The most distinctive feature of this site is an aspartate on a target helix that the binder meets with two arginines at once. The target is a YhbY family RNA-binding protein from Erysipelothrix, and the sequence shown may be only one domain of it. The binder is a helical miniprotein of 63 residues. All structures here are computed models, and the binding outcomes are likewise computed estimates that no experiment has tested.

Target sequence: MLSNADKKKLRSIAHEEKAIVQIGKNGITDTVLESFENALLAHNLVKINLLKSAPVTTDDVAQVLVDQFSVDVISNVGRVLIVYRYNKEGRIII

Starting binder sequence: MREDVRRRFLEIVREAPSLRELYVQTLILIGRVRREGDPDDPEIRQSIRELWEIAQALAEAMQ

This is the structural model for those sequences.
């Protein structure tokens, strides 16, 4: 369970994070989800940008990602979603 | 599409209050079928492909 202090630290780290997945006019495609999963496995902390053309909201994306990948939502502001997944089983994260 | 997956999808169609909710729930179903199904079962793989085709059509409709 993430504390408020943990979330604040993760938001700070996310400002420097390069793992960005973009969602455009085609929405949440299998390619988008594949890119997201690869980024999540590599970094644990992933930033998702929704382009203005995206047919969905950050709330829609969060719902899908939470269900499919068991992530915690760290930030959901404007068109930017930041998510995190802790892995206790030896995947050391942040 | 495997019959149990088709039944779950038809329930989503019946219950979704909007095109956007149908889209989101279709994506969620895809993820659950991937997690619950045997990845080597060709019927599971076909079901997932068909659901992605539907999701794609829904995304286009929402543009």
């Amino acid at each position: 369970m993430l504390s408020n202090a943990d979330k604040k630290k993760l938001r700070s780290i996310a400002h420097e994070e390069k793992a960005i997945v973009q969602i455009g006019k085609n929405g949440i495609t299998d390619t988008v989800l594949e890119s997201f999963e690869n980024a999540l496995l590599a970094h644990n902390l992933v930033k998702i940008n929704l382009l203005k053309s995206a047919p969905v909201t950050t709330d829609d994306v969060a719902q899908v990602l939470v269900d499919q990948f068991s992530v915690d939502v760290i930030s959901n502001v404007g068109r930017v979603l930041i998510v995190y997944r802790y892995n206790k089983e030896g995947r050391i994260i942040i | 599409m495997r019959e149990d997956v088709r039944r779950r999808f038809l329930e989503i169609v019946r219950e979704a209050p909007s095109l956007r909710e149908l889209y989101v729930q279709t994506l969620i179903l895809i993820g659950r079928v991937r997690r619950e199904g045997d990845p080597d079962d060709p019927e599971i793989r076909q079901s997932i492909r068909e659901l992605w085709e539907i999701a794609q059509a829904l995304a286009e409709a929402m543009q």

The aspartate is the target's D67. In the starting model, R32 and R35 on the binder's second helix both form salt bridges with it, and the R35 side chain also hydrogen-bonds to its backbone. On the same helix, binder R20 forms a salt bridge with target D60, while V24, L27 and I28 cover a greasier patch around target I28, Q63 and V64. Y23 lies against target V56 and hydrogen-bonds to the backbone of target I28. The binder's third helix adds W52, set against target T29, D30 and L33, and M62, which rests on target P55. The binder's last residue, Q63, hydrogen-bonds to the backbone of target K25. Each design below is compared with the parent, the best binder so far.

### Design 1: R34E

R34E appears to impair binding to the target, by a clear margin in the prediction. Position 34 is on the binder's second helix, and neither the parent's arginine nor the new glutamate holds a lasting contact with the target. The contacts therefore do not explain the loss. One possible reason is charge: the mutation swaps a positive side chain for a negative one on a helix that faces target aspartates. The parent remains the starting design.

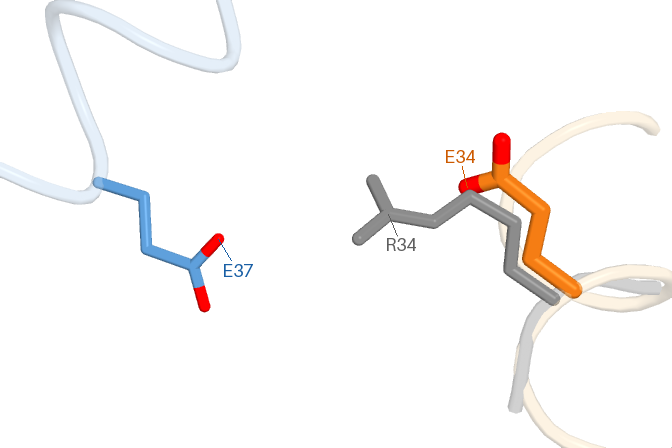
Close-up of R34E, with the old side chain in gray, the new one in orange and target residue E37 in blue. Here and below, any dashes link polar atoms that lie close in one sampled model; the description keeps to bonds found in a majority of the models.

### Design 2: R35L

Given R35L, the variant is expected to fall short of the parent in binding the target. In the parent, R35 forms a salt bridge with target D67 and a side-chain hydrogen bond to that residue's backbone. L35 keeps neither and finds no stable partner on the target. The likely reason is that leucine has no charge or polar group with which to answer an aspartate. The mutation is not carried forward.

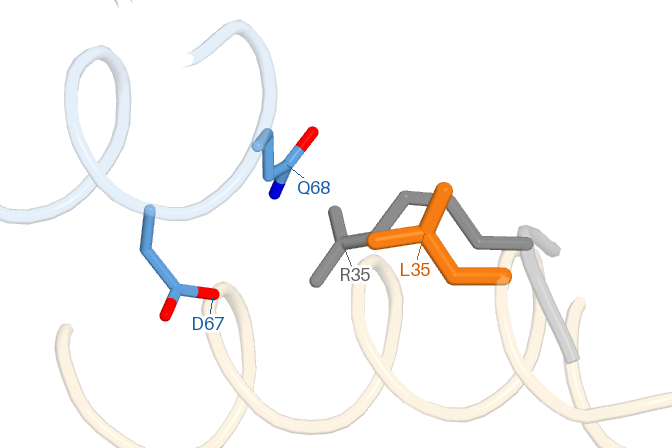
Close-up of R35L beside target residues D67 and Q68.

### Design 3: R35V

For the R35V variant, the interface with the target is predicted to bind worse. Valine, like leucine, is uncharged, and V35 loses both the salt bridge and the hydrogen bond to target D67. The model does show a new salt bridge elsewhere, between binder R34 and target D30, but the variant still falls behind. This suggests that a charge pair at D30 does not make up for what is lost at D67. The parent stays unchanged.

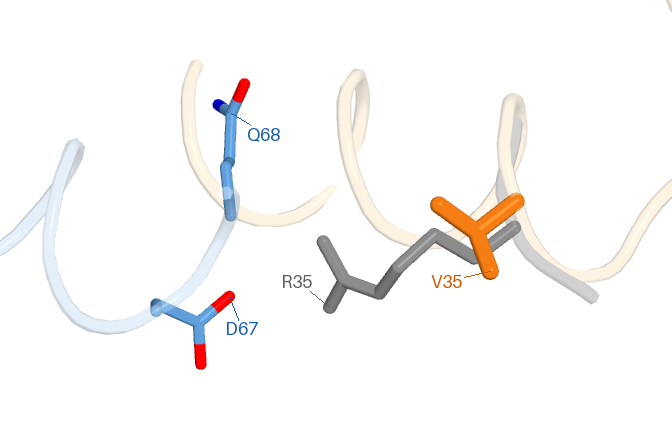
Close-up of R35V beside target residues D67 and Q68.

### Design 4: R20Y

With R20Y in place, the binder is predicted to underperform the parent by a wide margin. R20, on the second helix, lies against target D60 and forms a salt bridge with it. The model does not settle on a reliable position for Y20, so its new contacts cannot be read. What is certain is that tyrosine lacks arginine's positive charge, and losing the partner for D60 is a plausible cause. The parent keeps R20.

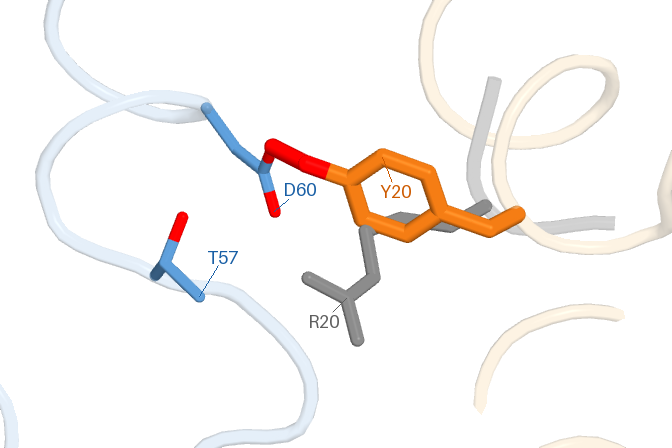
Close-up of R20Y near target residues T57 and D60.

### Design 5: I48V

I48V appears to improve binding to the target, a plain gain in the prediction. Position 48 is on the third helix, and neither isoleucine nor the slightly smaller valine makes a lasting contact with the target. The interface contacts do not show where the gain comes from. An indirect effect through the binder's own packing is possible, but the model does not establish it. I48V is carried forward, and the parent is now the starting design with this mutation.

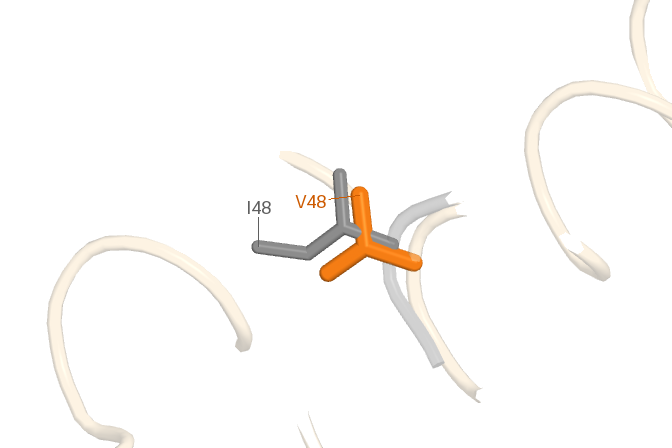
Close-up of I48V, with no target residue near enough to be drawn.

### Design 6: R2A

Given R2A, the variant is expected to surpass the parent in binding the target. Residue 2 is in the loop at the start of the binder, where the long, charged arginine makes no steady contact with the target. The small, neutral alanine makes none either. As with I48V, the contacts leave the improvement unexplained. R2A is carried forward, so the parent now holds I48V and R2A.

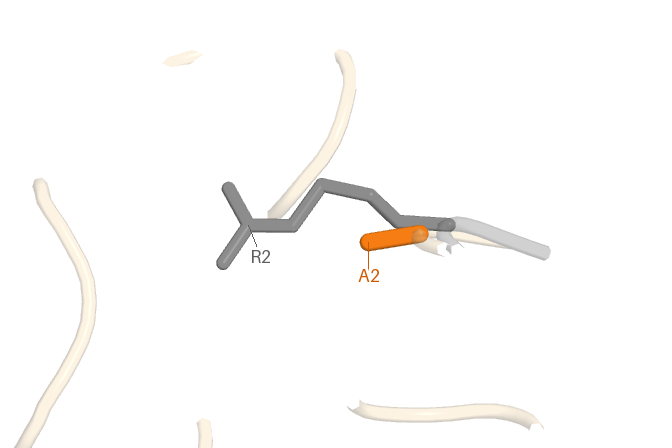
Close-up of R2A, with no target residue near enough to be drawn.

### Design 7: V24L

For the V24L variant, the interface with the target is predicted to bind far worse. V24 sits mid-interface on the second helix, against target D60, and L24 still touches that residue. The visible change is at a neighbor, as binder I28 loses its contact with target V64. Both side chains are hydrophobic, so greasiness is not the issue. Leucine's different size and shape may disturb the packing around it. The parent keeps V24.

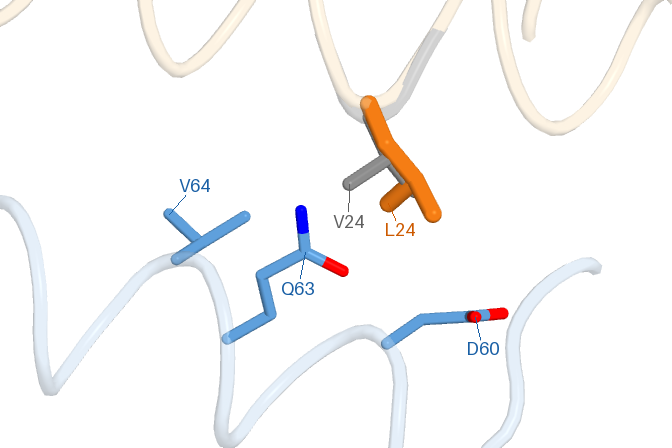
Close-up of V24L beside target residues D60, Q63 and V64.

### Design 8: R32K

With R32K in place, the binder is predicted to underperform the parent. R32 forms a salt bridge with target D67. Lysine carries the same positive charge, yet K32 makes only a marginal contact with that aspartate and the salt bridge is gone. Charge alone therefore seems insufficient here. Lysine's different length and single charged amine may suit the position less well than arginine's broader charged group. R32 stays in the parent.

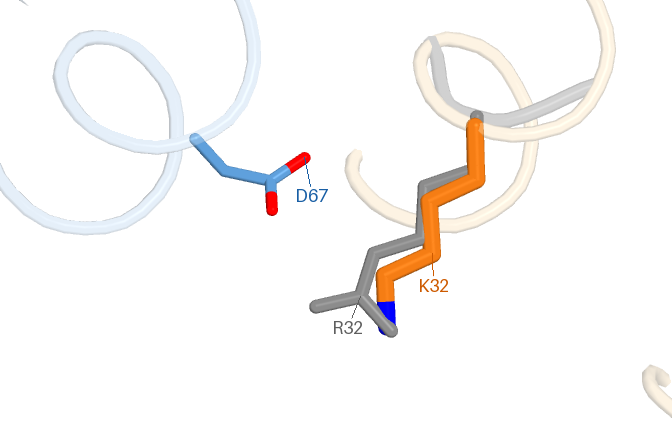
Close-up of R32K beside target residue D67.

### Design 9: V24H

V24H appears to impair binding to the target severely, according to the prediction. The parent's valine is a compact, greasy side chain against target D60. Histidine is larger, polar and aromatic, and the model gives it no dependable placement, so no replacement contact can be claimed. A bulkier, more polar group probably fits poorly in a position that valine fills neatly. The parent is unchanged.

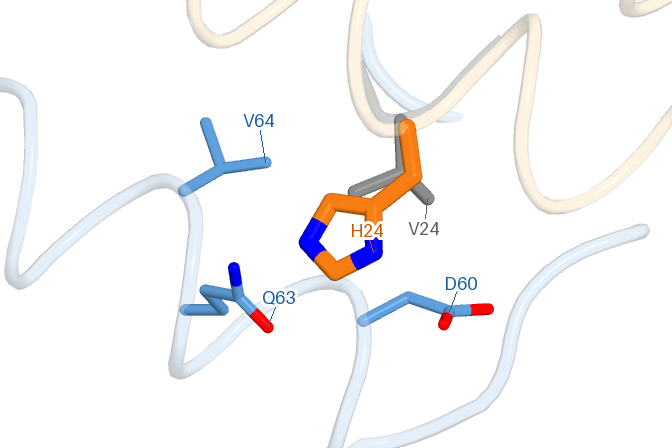
Close-up of V24H near target residues D60, Q63 and V64.

### Design 10: R35Q

Given R35Q, the variant is expected to fall short of the parent in binding the target. Glutamine is polar but neutral. Q35 gives up the salt bridge and hydrogen bond to target D67, and its side chain instead hydrogen-bonds to the backbone of target Q68. That new bond does not rescue the design. The result is consistent with a need for positive charge beside D67, beyond the ability to hydrogen-bond. R35 is retained.

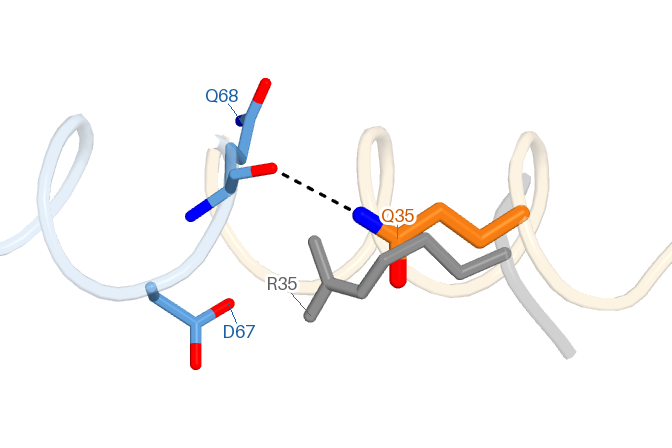
Close-up of R35Q beside target residues D67 and Q68.

### Design 11: R20K

For the R20K variant, the interface with the target is predicted to bind no differently. R20 contacts target V56 and D60 in the parent and forms a salt bridge with D60. K20 gives up the V56 contact but keeps both its place against D60 and the salt bridge. Retaining the positive charge probably accounts for the even result. With no predicted gain, the mutation is not adopted, and the parent keeps arginine.

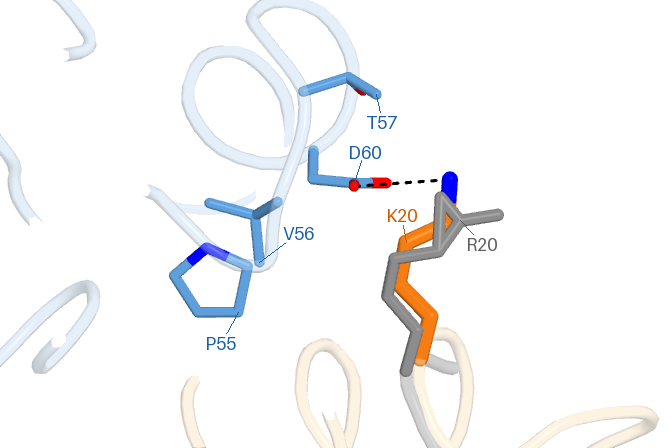
Close-up of R20K beside target residues P55, V56, T57 and D60.

### Design 12: I28V

With I28V in place, the binder is predicted to underperform the parent. Binder I28, on the second helix, packs against target Q63, V64 and D67. V28 loses Q63 and keeps only faint contact with V64 and D67. Valine is just as hydrophobic in character but one carbon smaller, so it probably fills the space less completely. The parent keeps isoleucine.

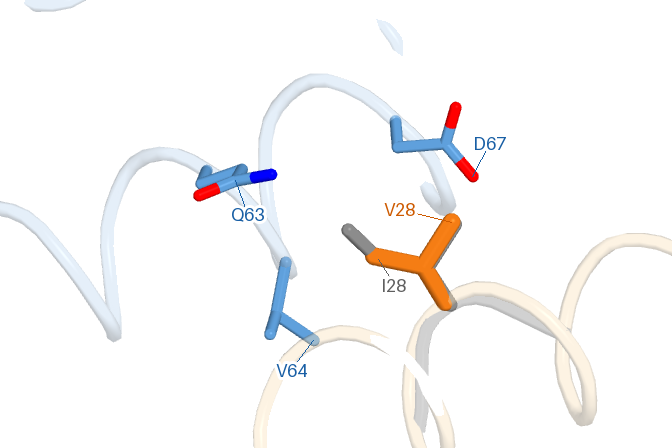
Close-up of I28V beside target residues Q63, V64 and D67.

### Design 13: L27D

L27D appears to impair binding to the target, and the predicted loss is large. Binder L27 lies against target I28 and V64, two hydrophobic side chains. The model offers no trustworthy position for D27. Aspartate is small and negatively charged, and burying such a group against greasy neighbors is generally unfavorable, which may explain the drop. L27 stays in the parent.

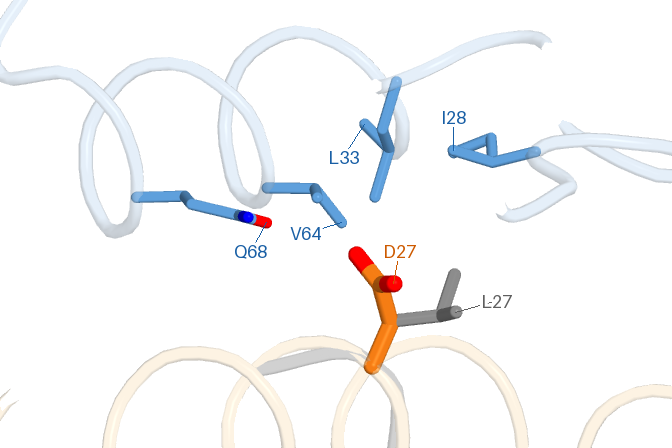
Close-up of L27D, laid onto the parent's pose, near target residues I28, L33, V64 and Q68.

### Design 14: M62Y

Given M62Y, the variant is expected to fall far short of the parent in binding the target. M62 is near the end of the third helix, where it rests on target P55. Y62 has no well-defined position in the model, so the P55 contact cannot be counted as kept. Tyrosine's rigid ring may be harder to accommodate here than methionine's flexible chain. The parent keeps methionine.

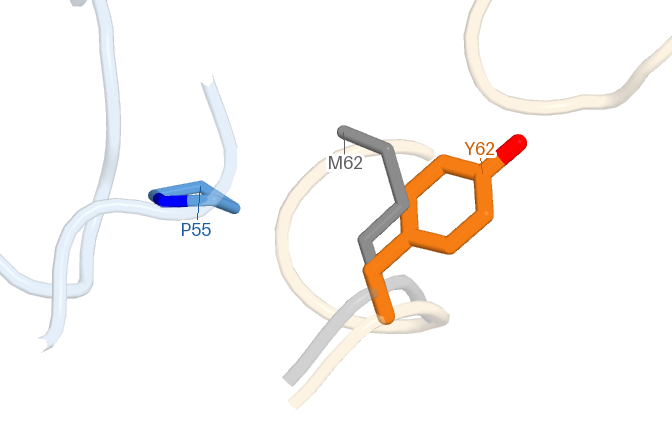
Close-up of M62Y near target residue P55.

### Design 15: R35I

For the R35I variant, the interface with the target is predicted to bind far worse. The salt bridge and hydrogen bond from R35 to target D67 both disappear, leaving I35 with a slight contact to target Q68. Isoleucine is neutral and nonpolar, so it cannot replace the charged interaction with the aspartate. Why this loss is larger than with other neutral side chains here is not clear from the contacts. The parent keeps R35.

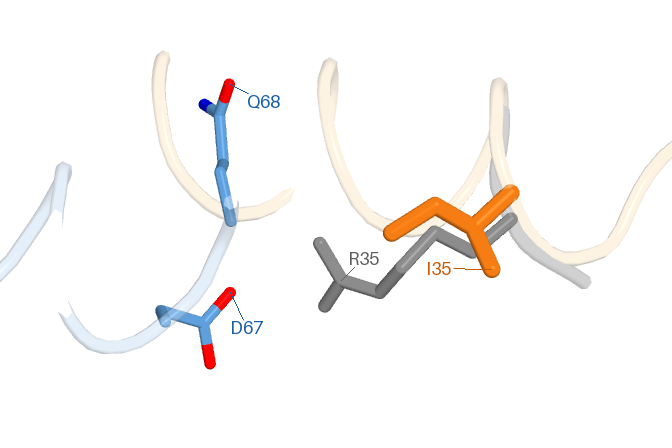
Close-up of R35I beside target residues D67 and Q68.

### Design 16: E21R

With E21R in place, the binder is predicted to outperform the parent. E21, on the second helix, has no steady contact with the target. R21 gains two: a salt bridge with target D60 and a hydrogen bond to target Q63. Replacing a negative side chain with a positive one near an aspartate is a likely source of the gain. R21 now shares D60 with R20. E21R is carried forward, and the parent holds I48V, R2A and E21R.

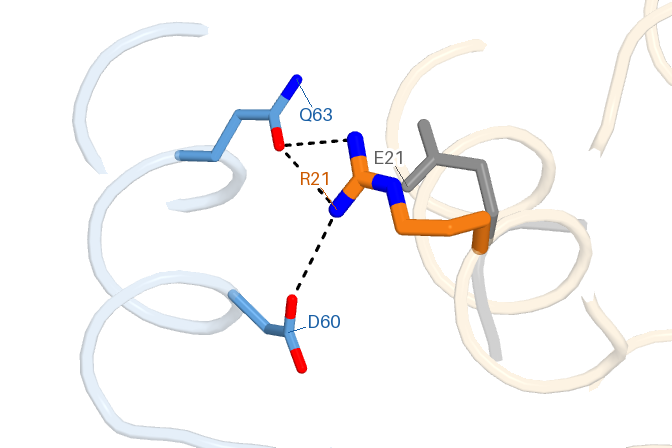
Close-up of E21R beside target residues D60 and Q63.

### Design 17: L27I

L27I appears to have no effect on binding to the target, as far as the prediction can tell. I27 packs against target I28 and V64 just as L27 does, and its backbone gains a hydrogen bond to target Q68. Elsewhere, binder Q63 loses its hydrogen bond to target N26. The two side chains are equally large and similarly greasy, which fits the even result. The parent keeps leucine.

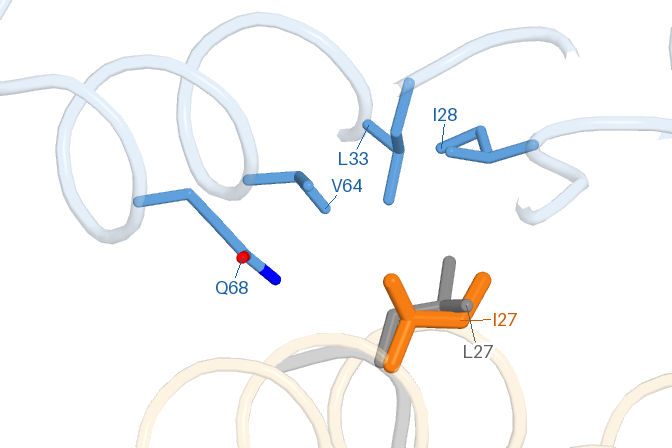
Close-up of L27I beside target residues I28, L33, V64 and Q68.

### Design 18: V24I

Given V24I, the variant is expected to equal the parent in binding the target. I24 keeps the contact with target D60 and adds one with target V64, while binder I28 loses its contact with target D67. These changes may offset each other. Isoleucine branches next to the backbone, as valine does, and that shared shape may be why it is tolerated. The mutation is not adopted.

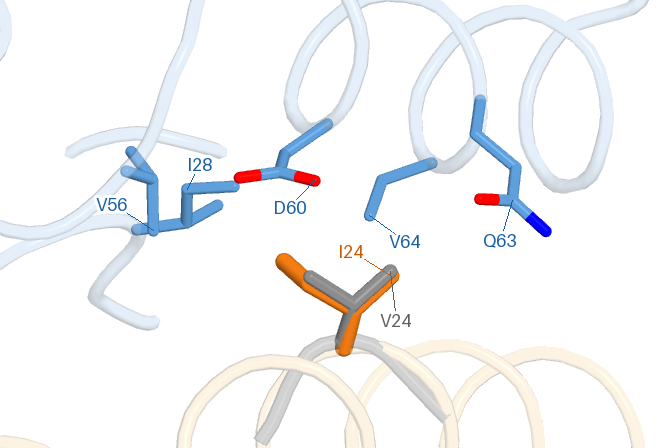
Close-up of V24I beside target residues I28, V56, D60, Q63 and V64.

### The final design

The overall best is the parent that came out of E21R: the starting design with R2A, E21R and I48V. It is predicted to bind far better than the starting design.

Final binder sequence: MAEDVRRRFLEIVREAPSLRRLYVQTLILIGRVRREGDPDDPEIRQSVRELWEIAQALAEAMQ

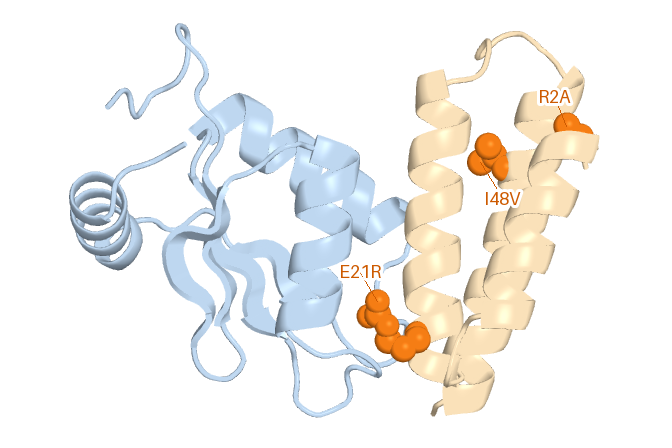
The whole final complex, with the target in pale blue, the binder in pale orange and the side chains that differ from the start as orange spheres.

### What this target wants from a binder

The predictions favor a second helix with a positive face and a greasy strip. Target D67 is best met by arginine at binder positions 32 and 35. Lysine at 32 is predicted to be weaker, and every neutral residue tried at 35 loses ground, including one that can hydrogen-bond. Target D60 calls for positive charge at position 20, where arginine and lysine come out even, and an added arginine at 21 is the one gain that visible contacts help explain.

Between these charges, the binder needs hydrophobic side chains of the right shape. Position 27 accepts leucine or isoleucine against target I28 and V64, but not aspartate. Position 28 favors isoleucine over the smaller valine. Position 24 accepts valine or isoleucine, while leucine and histidine are both predicted to be costly. On the third helix, methionine at 62 is preferred to tyrosine over target P55. W52 and Y23 also make contacts, but no mutation tests them.

The changes to avoid are neutral side chains opposite the aspartates, acidic or polar ones in the greasy strip, and a negative charge at position 34, though the reason for that last loss is uncertain. The gains from R2A and I48V, both away from the interface, show that distant positions can matter in the prediction, but they do not supply a rule for choosing them.